The target was a Knr4/Smi1-like domain-containing protein from Planctomycetota, possibly a single domain of it, with the sequence: MSSLMRNLDEIGIRQRPSVGSRAAPTDLEIADFERAFSLLLPADYVSFLLYCNGGHPRLEFCPSGASDSNWGVCAGTLYFLNSSEKDQTENLRYESELHKALLGDGLVPIPDDGCGNLIVLDCGESPPSVKTLIDDTASNGLTQVAPTSADLVDMLTEPGL

The starting design was a minibinder of 63 residues: GPTREQKEKTAEVALAIARGESDDVRKLKDLVKNNYKSQKTKRRIMHYFDFGTEEELVKAIMA

Co-folded model of the target and the binder:
């Protein structure tokens, strides 16, 4: 188990006014996702889904790597996972299927910024790491930004608006 | 940048979702991605879609 270095309440997850909060995914819903994509979700990401199944963190900004530039990708919409809305935009299963051709095997998009950029879990690595896809070509897109999803949560900051 | 017609369509789609009259978030994301070039502007629109009032959202779209 990775330690939680940040109180998850600090990132300030909200729901859109027209959408209520969603119940945590069940063990079956998680297992069904893992089976459908032939991967195992890391325990820290599963713990995060159990804490809050989707939403929009106030602390959304993720720098695009080790660069000194002020460029990054926003964790604008954290995807939710459930079976009842399996065909809905922002459902983890729907979004993983939509992006499958671009990302290939073992990469799971976990939020997007609403602008075409993704933050992905690379479940092909051991342990799974977090990468960003920050332009529209696959050859130039993936940059590791955190060694785990718990580390991603720890690094989120205020957006520059 | 976007034309006035593109801005008006984007606002129409965004407000319909905010008011619970539509659930087509994919359409909004596609309009923002395709019609606006500045990443800063695109992120402001989506930020106010997620967190803002209707007035803030329309202002970001129409700016």
């Amino acid at each position: 188990m990775s330690s939680l270095m940040r109180n998850l309440d600090e990132i300030g997850i909200r729901q859109r006014p027209s959408v209520g909060s969603r119940a945590a995914p069940t063990d079956l819903e998680i297992a069904d996702f893992e089976r459908a994509f032939s991967l195992l979700l890391p325990a820290d990401y599963v713990s995060f889904l159990l804490y809050c199944n989707g939403g929009h963190p106030r602390l959304e900004f993720c720098p695009s790597g080790a660069s000194d530039s002020n460029w990054g990708v926003c964790a604008g919409t954290l995807y939710f996972l459930n079976s009842s809305e399996k065909d809905q935009t922002e459902n983890l299963r729907y979004e993983s299927e939509l992006h499958k051709a671009l990302l290939g095997d073992g990469l799971v998009p976990i939020p997007d910024d609403g602008c075409g950029n993704l933050i992905v879990l690379d479940c092909g690595e051991s342990p799974p790491s977090v990468k960003t896809l920050i332009d529209d070509t696959a050859s130039n897109g993936l940059t590791q930004v955190a060694p785990t999803s718990a580390d991603l949560v720890d690094m989120l900051t205020e957006p520059g608006l | 940048g976007p034309t006035r017609e593109q801005k008006e369509k984007t606002a129409e789609v965004a407000l319909a979702i905010a008011r619970g009259e539509s659930d087509d978030v994919r359409k909004l994301k596609d309009l923002v991605k395709n019609n606006y070039k500045s990443q800063k502007t695109k992120r402001r629109i989506m930020h106010y879609f997620d967190f803002g009032t209707e007035e803030e959202l329309v202002k970001a779209i129409m700016a």

The binder met the target mainly through its second and third helices. Helix 2 faced an acidic region formed by target E90, E95 and D112, and both helices lay against the target loop G114–G116. Helix 3 also reached target C74, the C-terminal L161 and a more basic patch around R14, R16, H56 and P57. All structures and effects on binding described here were computed by predicting and scoring the complex, and none was measured.

## Mutant 1: K29Y

K29Y, in helix 2, was predicted to bind more weakly than the starting design, which served as the first running best. Binder K29 had formed salt bridges with target E90 and D112 and rested against G114, although it also lay near the like charge of target R16. With tyrosine, the binder could not be placed reliably. Pairing with the carboxylates probably mattered more than any repulsion from the arginine.

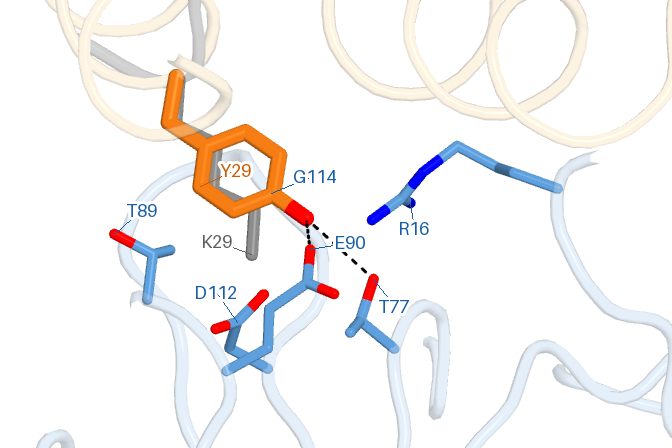
K29Y, with the old side chain in gray, the new one in orange and target residues, including R16, E90, D112 and G114, in blue. The close-ups each come from a single predicted structure, whose polar contacts are dashed; the description keeps to bonds found in a majority of the models.

## Mutant 2: Y48L

Y48L was predicted to be tolerated, but brought no gain and was not kept. Neither tyrosine nor leucine at this helix 3 position made a persistent contact with the target. Binder K29 no longer sat close to target R16 in the mutant, a shift that had no evident benefit.

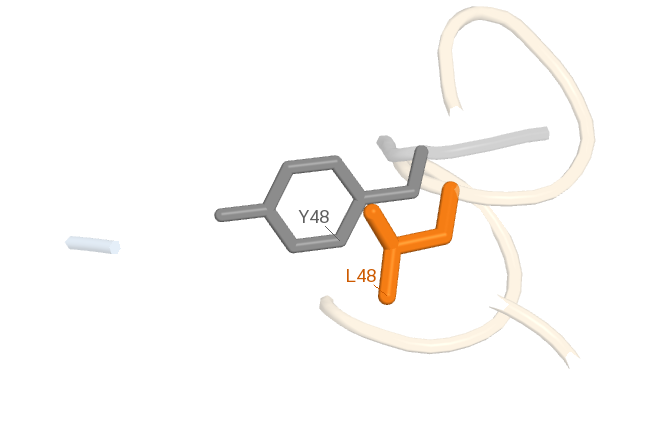
Y48L, with no target residue near enough to be drawn.

## Mutant 3: R43M

R43M was predicted to be severely damaging. In the starting design, this helix 3 arginine lay against C74 on a target strand, whereas the mutant gave no dependable binding mode. Methionine retains a long, flexible chain, so nonpolar contact alone seemed insufficient, and the charge or hydrogen bonding of the guanidinium group was probably needed.

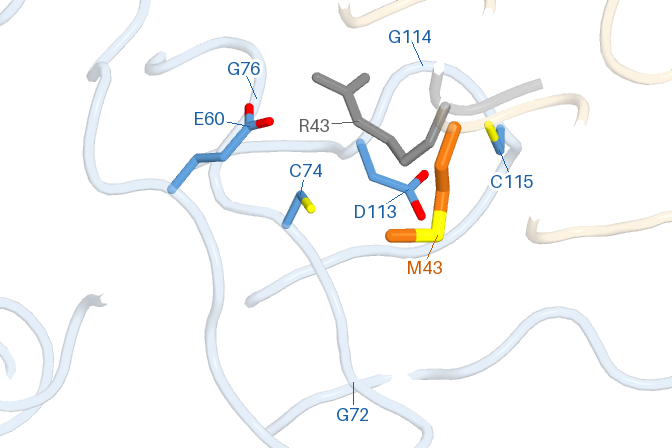
R43M beside target E60, G72, C74, G76 and D113–C115.

## Mutant 4: F49W

F49W was inferior to the starting design by the score. Binder F49, in helix 3, had leaned on target R16, a common arrangement for an aromatic ring and an arginine. Tryptophan can pair with arginine too, but the modelled complex became uncertain. The larger indole may have fitted the space poorly.

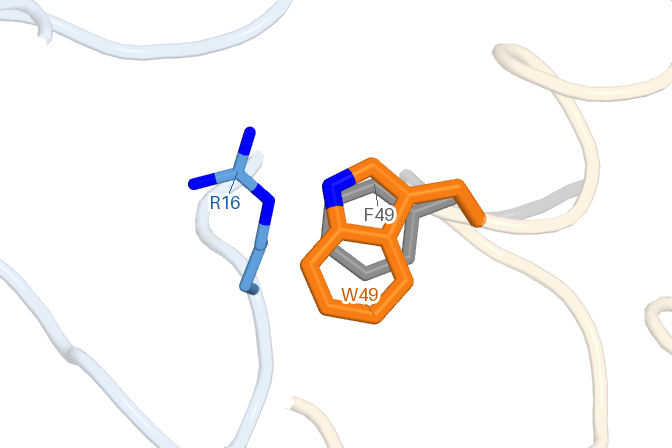
F49W next to target R16.

## Mutant 5: R26P

The helix 2 mutation R26P was expected to reduce affinity. Binder R26 had contacted target T89 and formed a salt bridge with E95, and no trustworthy placement emerged for the mutant. Proline removes both the charge and a backbone hydrogen-bond donor, so the lost ion pair, a disturbed helix or both could have been responsible.

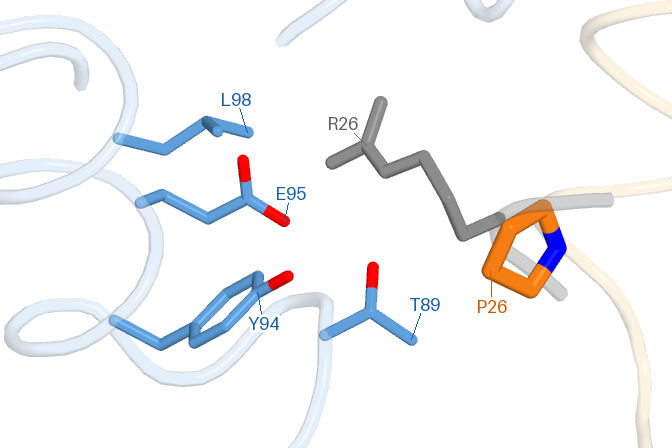
R26P opposite target T89, Y94, E95 and L98.

## Mutant 6: K29S

Weaker binding was predicted for K29S than for the starting design. The serine made a hydrogen bond to the backbone of target G114, but the lysine's salt bridges with target E90 and D112 were gone. Binder D50 also lost its hydrogen bond to target H56. Taken with K29Y, this suggested that a neutral hydroxyl, on either a short or a long side chain, was a poor substitute for a positive charge at this acidic site.

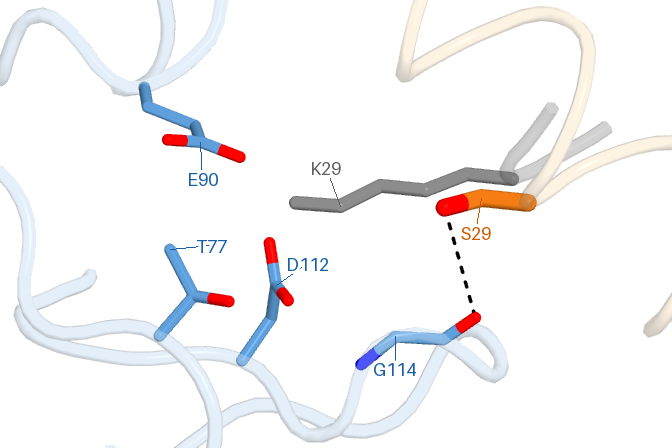
K29S among target T77, E90, D112 and G114.

## Mutant 7: R43E

By the score, R43E was far inferior to the starting design. The arginine's contact with target C74 gave way to a complex too uncertain to interpret. Target E60 and D113 lay in the vicinity, so reversing the charge plausibly introduced repulsion, although the similarly large decline with methionine showed that a negative charge was not required for such a result.

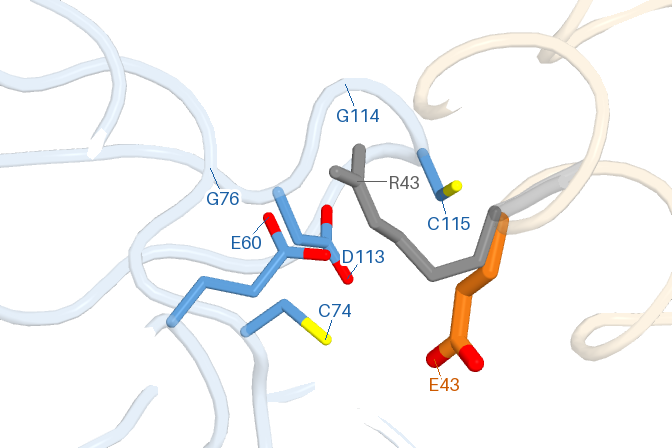
R43E with target E60, C74, G76 and D113–C115.

## Mutant 8: R26L

R26L was predicted to be damaging. Leucine could not reproduce the arginine's salt bridge with target E95, and the binder's position was too poorly defined to tell whether contact with target T89 survived. Because leucine suits a helix well, the result implied that the earlier decline with proline need not have come from backbone strain alone.

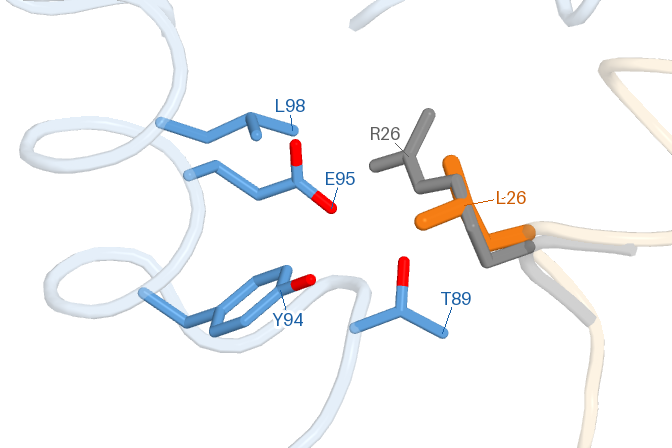
R26L facing target T89, Y94, E95 and L98.

## Mutant 9: R43K

The R43K mutant was predicted to bind more weakly than the starting design, though the decline was smaller than with methionine or glutamate. No reliable model showed whether lysine took over the contact with target C74. A positive charge appeared to supply part of what arginine offered, with the remainder perhaps coming from the broad, flat guanidinium group.

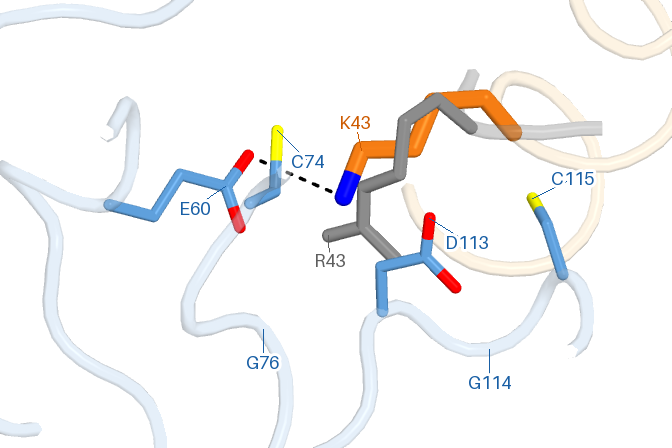
R43K near target E60, C74, G76 and D113–C115.

## Mutant 10: A18L

A18L, in helix 1, left predicted affinity essentially unchanged and was not carried forward. Alanine and leucine each only grazed target S18, so the added nonpolar bulk apparently found little to bury itself against. As with Y48L, binder K29 ceased to lie near target R16 without any overall advantage.

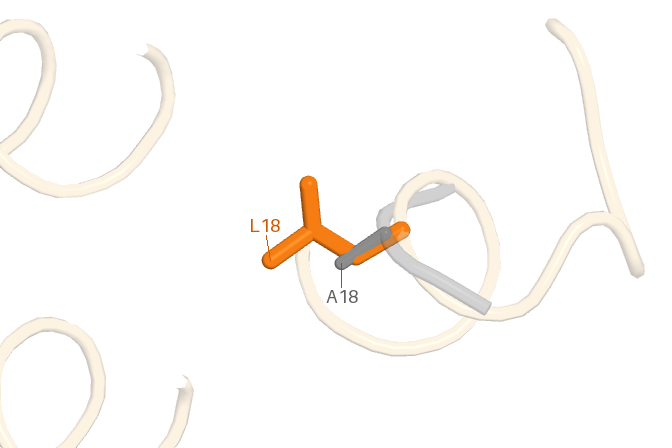
A18L, with no target residue within drawing range.

## Mutant 11: R43H

A reduction in affinity was expected for R43H, and the starting design remained the running best. Once again, replacing the arginine that lay against target C74 left the binding mode unresolved. Histidine can form hydrogen bonds but is shorter and mostly neutral. Its smaller penalty than methionine or glutamate, shared with lysine, was consistent with a site that favored hydrogen-bond donors and was best served by arginine.

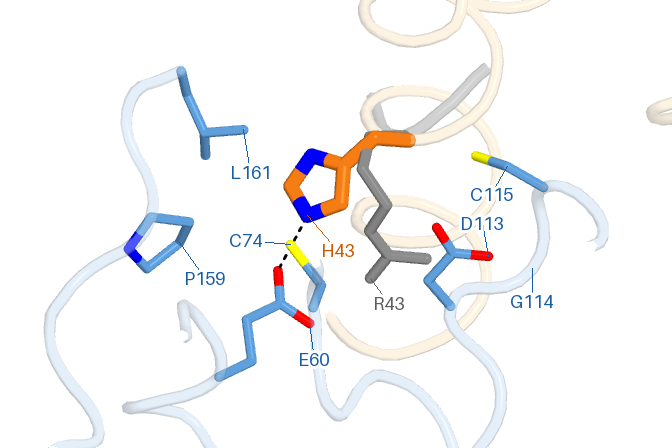
R43H with target E60, C74, D113–C115, P159 and L161.

## Mutant 12: D50N

D50N, in helix 3, was predicted to be advantageous and became the running best. The aspartate had formed a salt bridge with target R16 and a hydrogen bond with H56. Asparagine stayed against H56, engaged R16 through a hydrogen bond instead, and added another to the backbone of target G76. Elsewhere, binder H47 gained a hydrogen bond to target E60, and binder F51 came into contact with target R58.

Unlike a carboxylate, an amide can donate as well as accept hydrogen bonds. That versatility probably suited a site offering both an arginine and exposed backbone, and the wider network appeared to outweigh the lost ion pair.

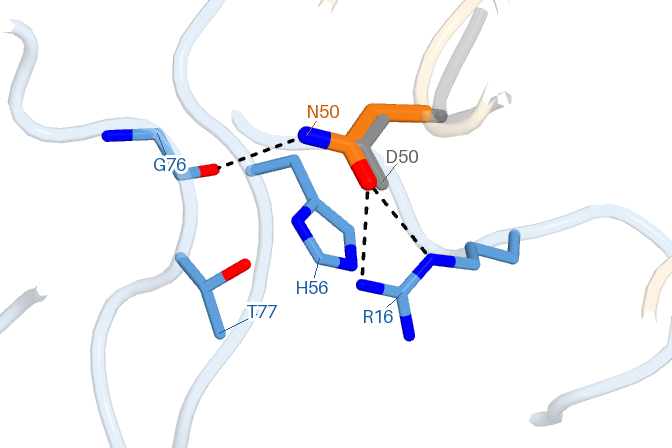
D50N among target R16, H56, G76 and T77.

## Mutant 13: R44Y

Added to the D50N design, R44Y was inferior by the score and was dropped. Binder R44, in helix 3, made only marginal contact with target L161 in that background, and tyrosine made no lasting contact at all. So small a change in contacts did not readily explain the result.

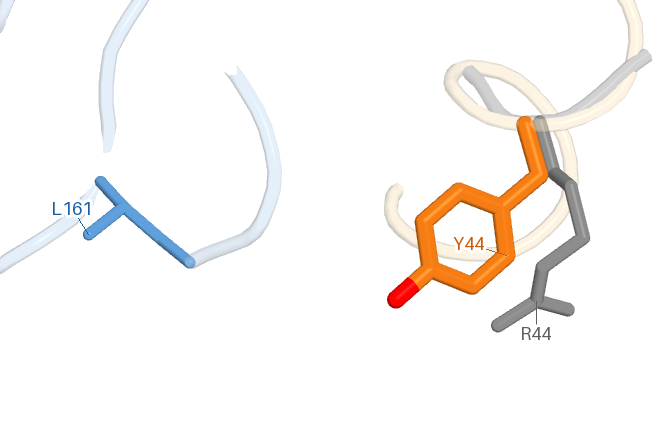
R44Y beside target L161.

## Mutant 14: D23P

D23P was expected to reduce affinity sharply relative to the D50N design. Binder D23, in the loop before helix 2, had merely brushed target Q88, and proline had no stable partner on the target. The larger changes were remote: binder K33 lost a salt bridge with target D135, binder H47 its hydrogen bond to target E60, and binder N50 its bond to the target G76 backbone. Proline may have constrained the loop in a way that altered how both helices were presented.

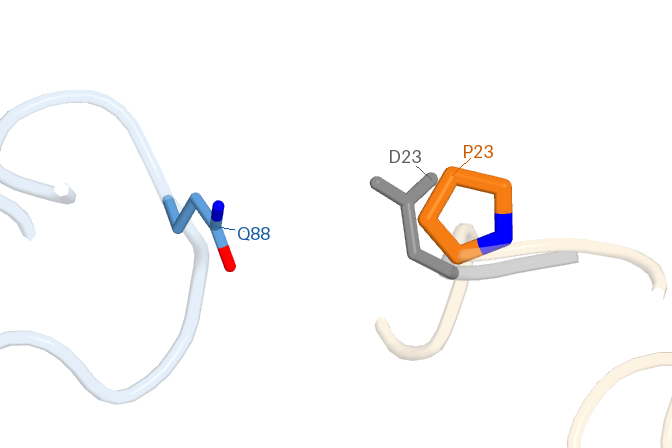
D23P near target Q88.

## Mutant 15: F51V

F51V was predicted to bind far more weakly than the running best. The phenylalanine, in helix 3, had nestled against target R14, H56, P57 and R58, whereas the valine mutant could not be positioned with confidence. A short, branched side chain probably could not span this patch, and valine's modest helix propensity may have added to the cost.

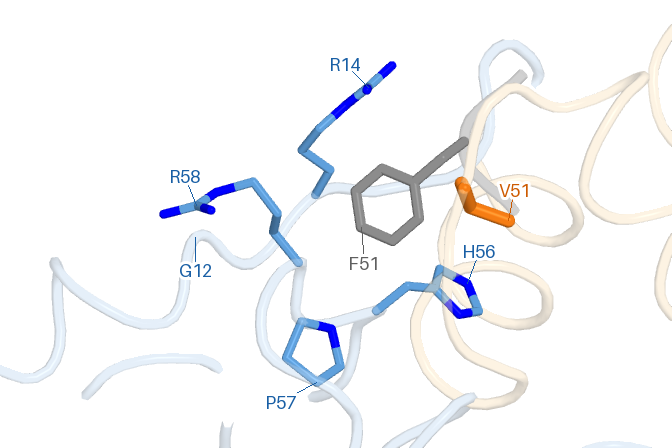
F51V, laid onto the earlier design's pose, with target G12, R14, H56, P57 and R58.

## Mutant 16: R26Y

In the D50N background, R26Y was predicted to be damaging. Tyrosine preserved the contact with target T89, lay against E95 and L98, and replaced the salt bridge to E95 with a hydrogen bond. The broader contact evidently did not compensate. Since proline, leucine and tyrosine all fell short of arginine, the simplest inference was that this position benefited from a positive charge opposite target E95.

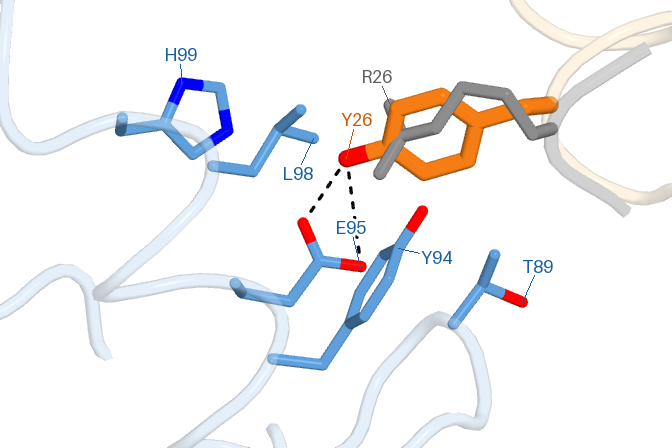
R26Y against target T89, Y94, E95, L98 and H99.

## Mutant 17: F51H

F51H was predicted to bind more tightly than the D50N design, making D50N+F51H the running best. Histidine remained against target H56 and R58 and gave up the phenylalanine's contact with R14. At target P57, simple packing was replaced by a hydrogen bond to the backbone. Considered alongside F51V, this suggested that the patch favored a flat ring, and that imidazole did better than phenyl because it could also satisfy a backbone carbonyl.

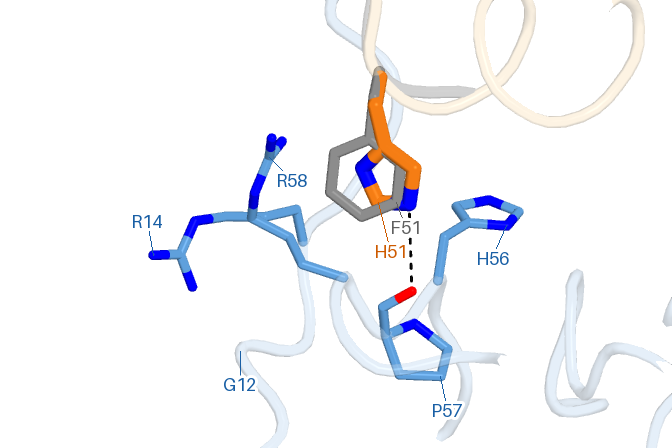
F51H with target G12, R14, H56, P57 and R58.

## Mutant 18: A18S

A18S was predicted to be tolerated, performing about as well as D50N+F51H, and was not retained. Binder A18 had only skimmed target S18, while the new serine formed a hydrogen bond to that residue through its own backbone. A polar contact at the rim of an interface may do little more than replace one with water.

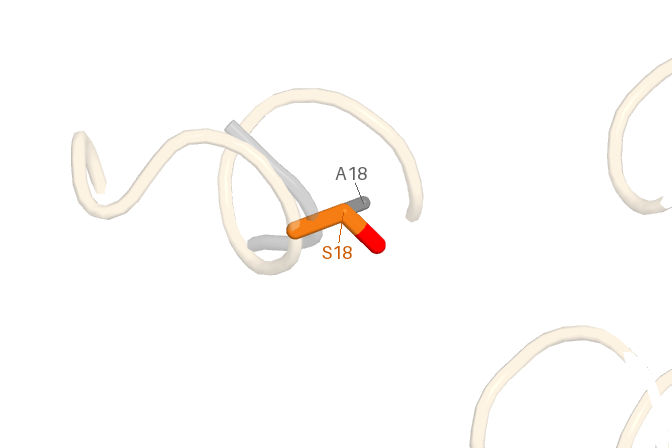
A18S, with no target residue close enough to appear.

## Final design and preferences of the target

The best design overall was D50N+F51H: GPTREQKEKTAEVALAIARGESDDVRKLKDLVKNNYKSQKTKRRIMHYFNHGTEEELVKAIMA

It was far superior to the starting design by the score, and its interface was modelled with confidence. Each mutation had improved the prediction at the step where it was introduced.

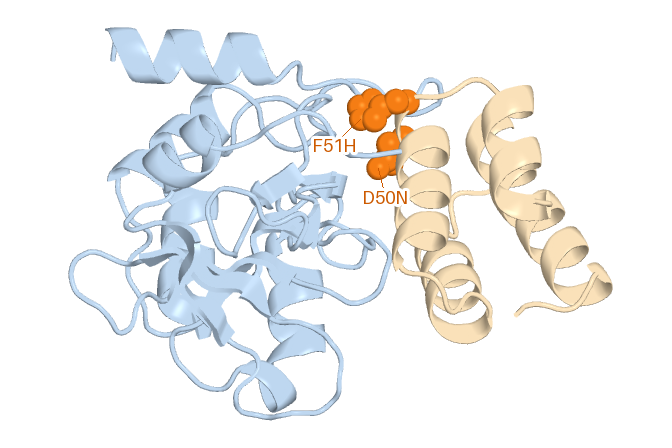
The whole final complex, with the target in pale blue, the binder in pale orange and the side chains changed by D50N+F51H as orange spheres.

On helix 2, the predictions favored long, positively charged side chains facing the target's acidic residues: binder R26 with target E95, and binder K29 with target E90 and D112. On helix 3, they favored arginine at position 43 over every replacement tried, including lysine. In the final model it lay against target F61 and C74 and hydrogen-bonded to the G72 backbone. Further along, the preferred binder residues were phenylalanine at 49 against target R16, a neutral amide at 50 linking target R16, H56 and the G76 backbone, and a polar ring at 51 bonding to the target P57 backbone. Binder K33, K42, M46 and H47 also formed part of the interface, but were never varied.

The predictions disfavored removing the positive charges at binder positions 26, 29 and 43, enlarging F49 to tryptophan, shrinking position 51 to valine, and placing tyrosine at 44 or proline at 23 or 26. The mutations tried at positions 18 and 48 made little difference. Both predicted gains came from side chains that roughly preserved the original shape while adding a hydrogen bond to the target's backbone.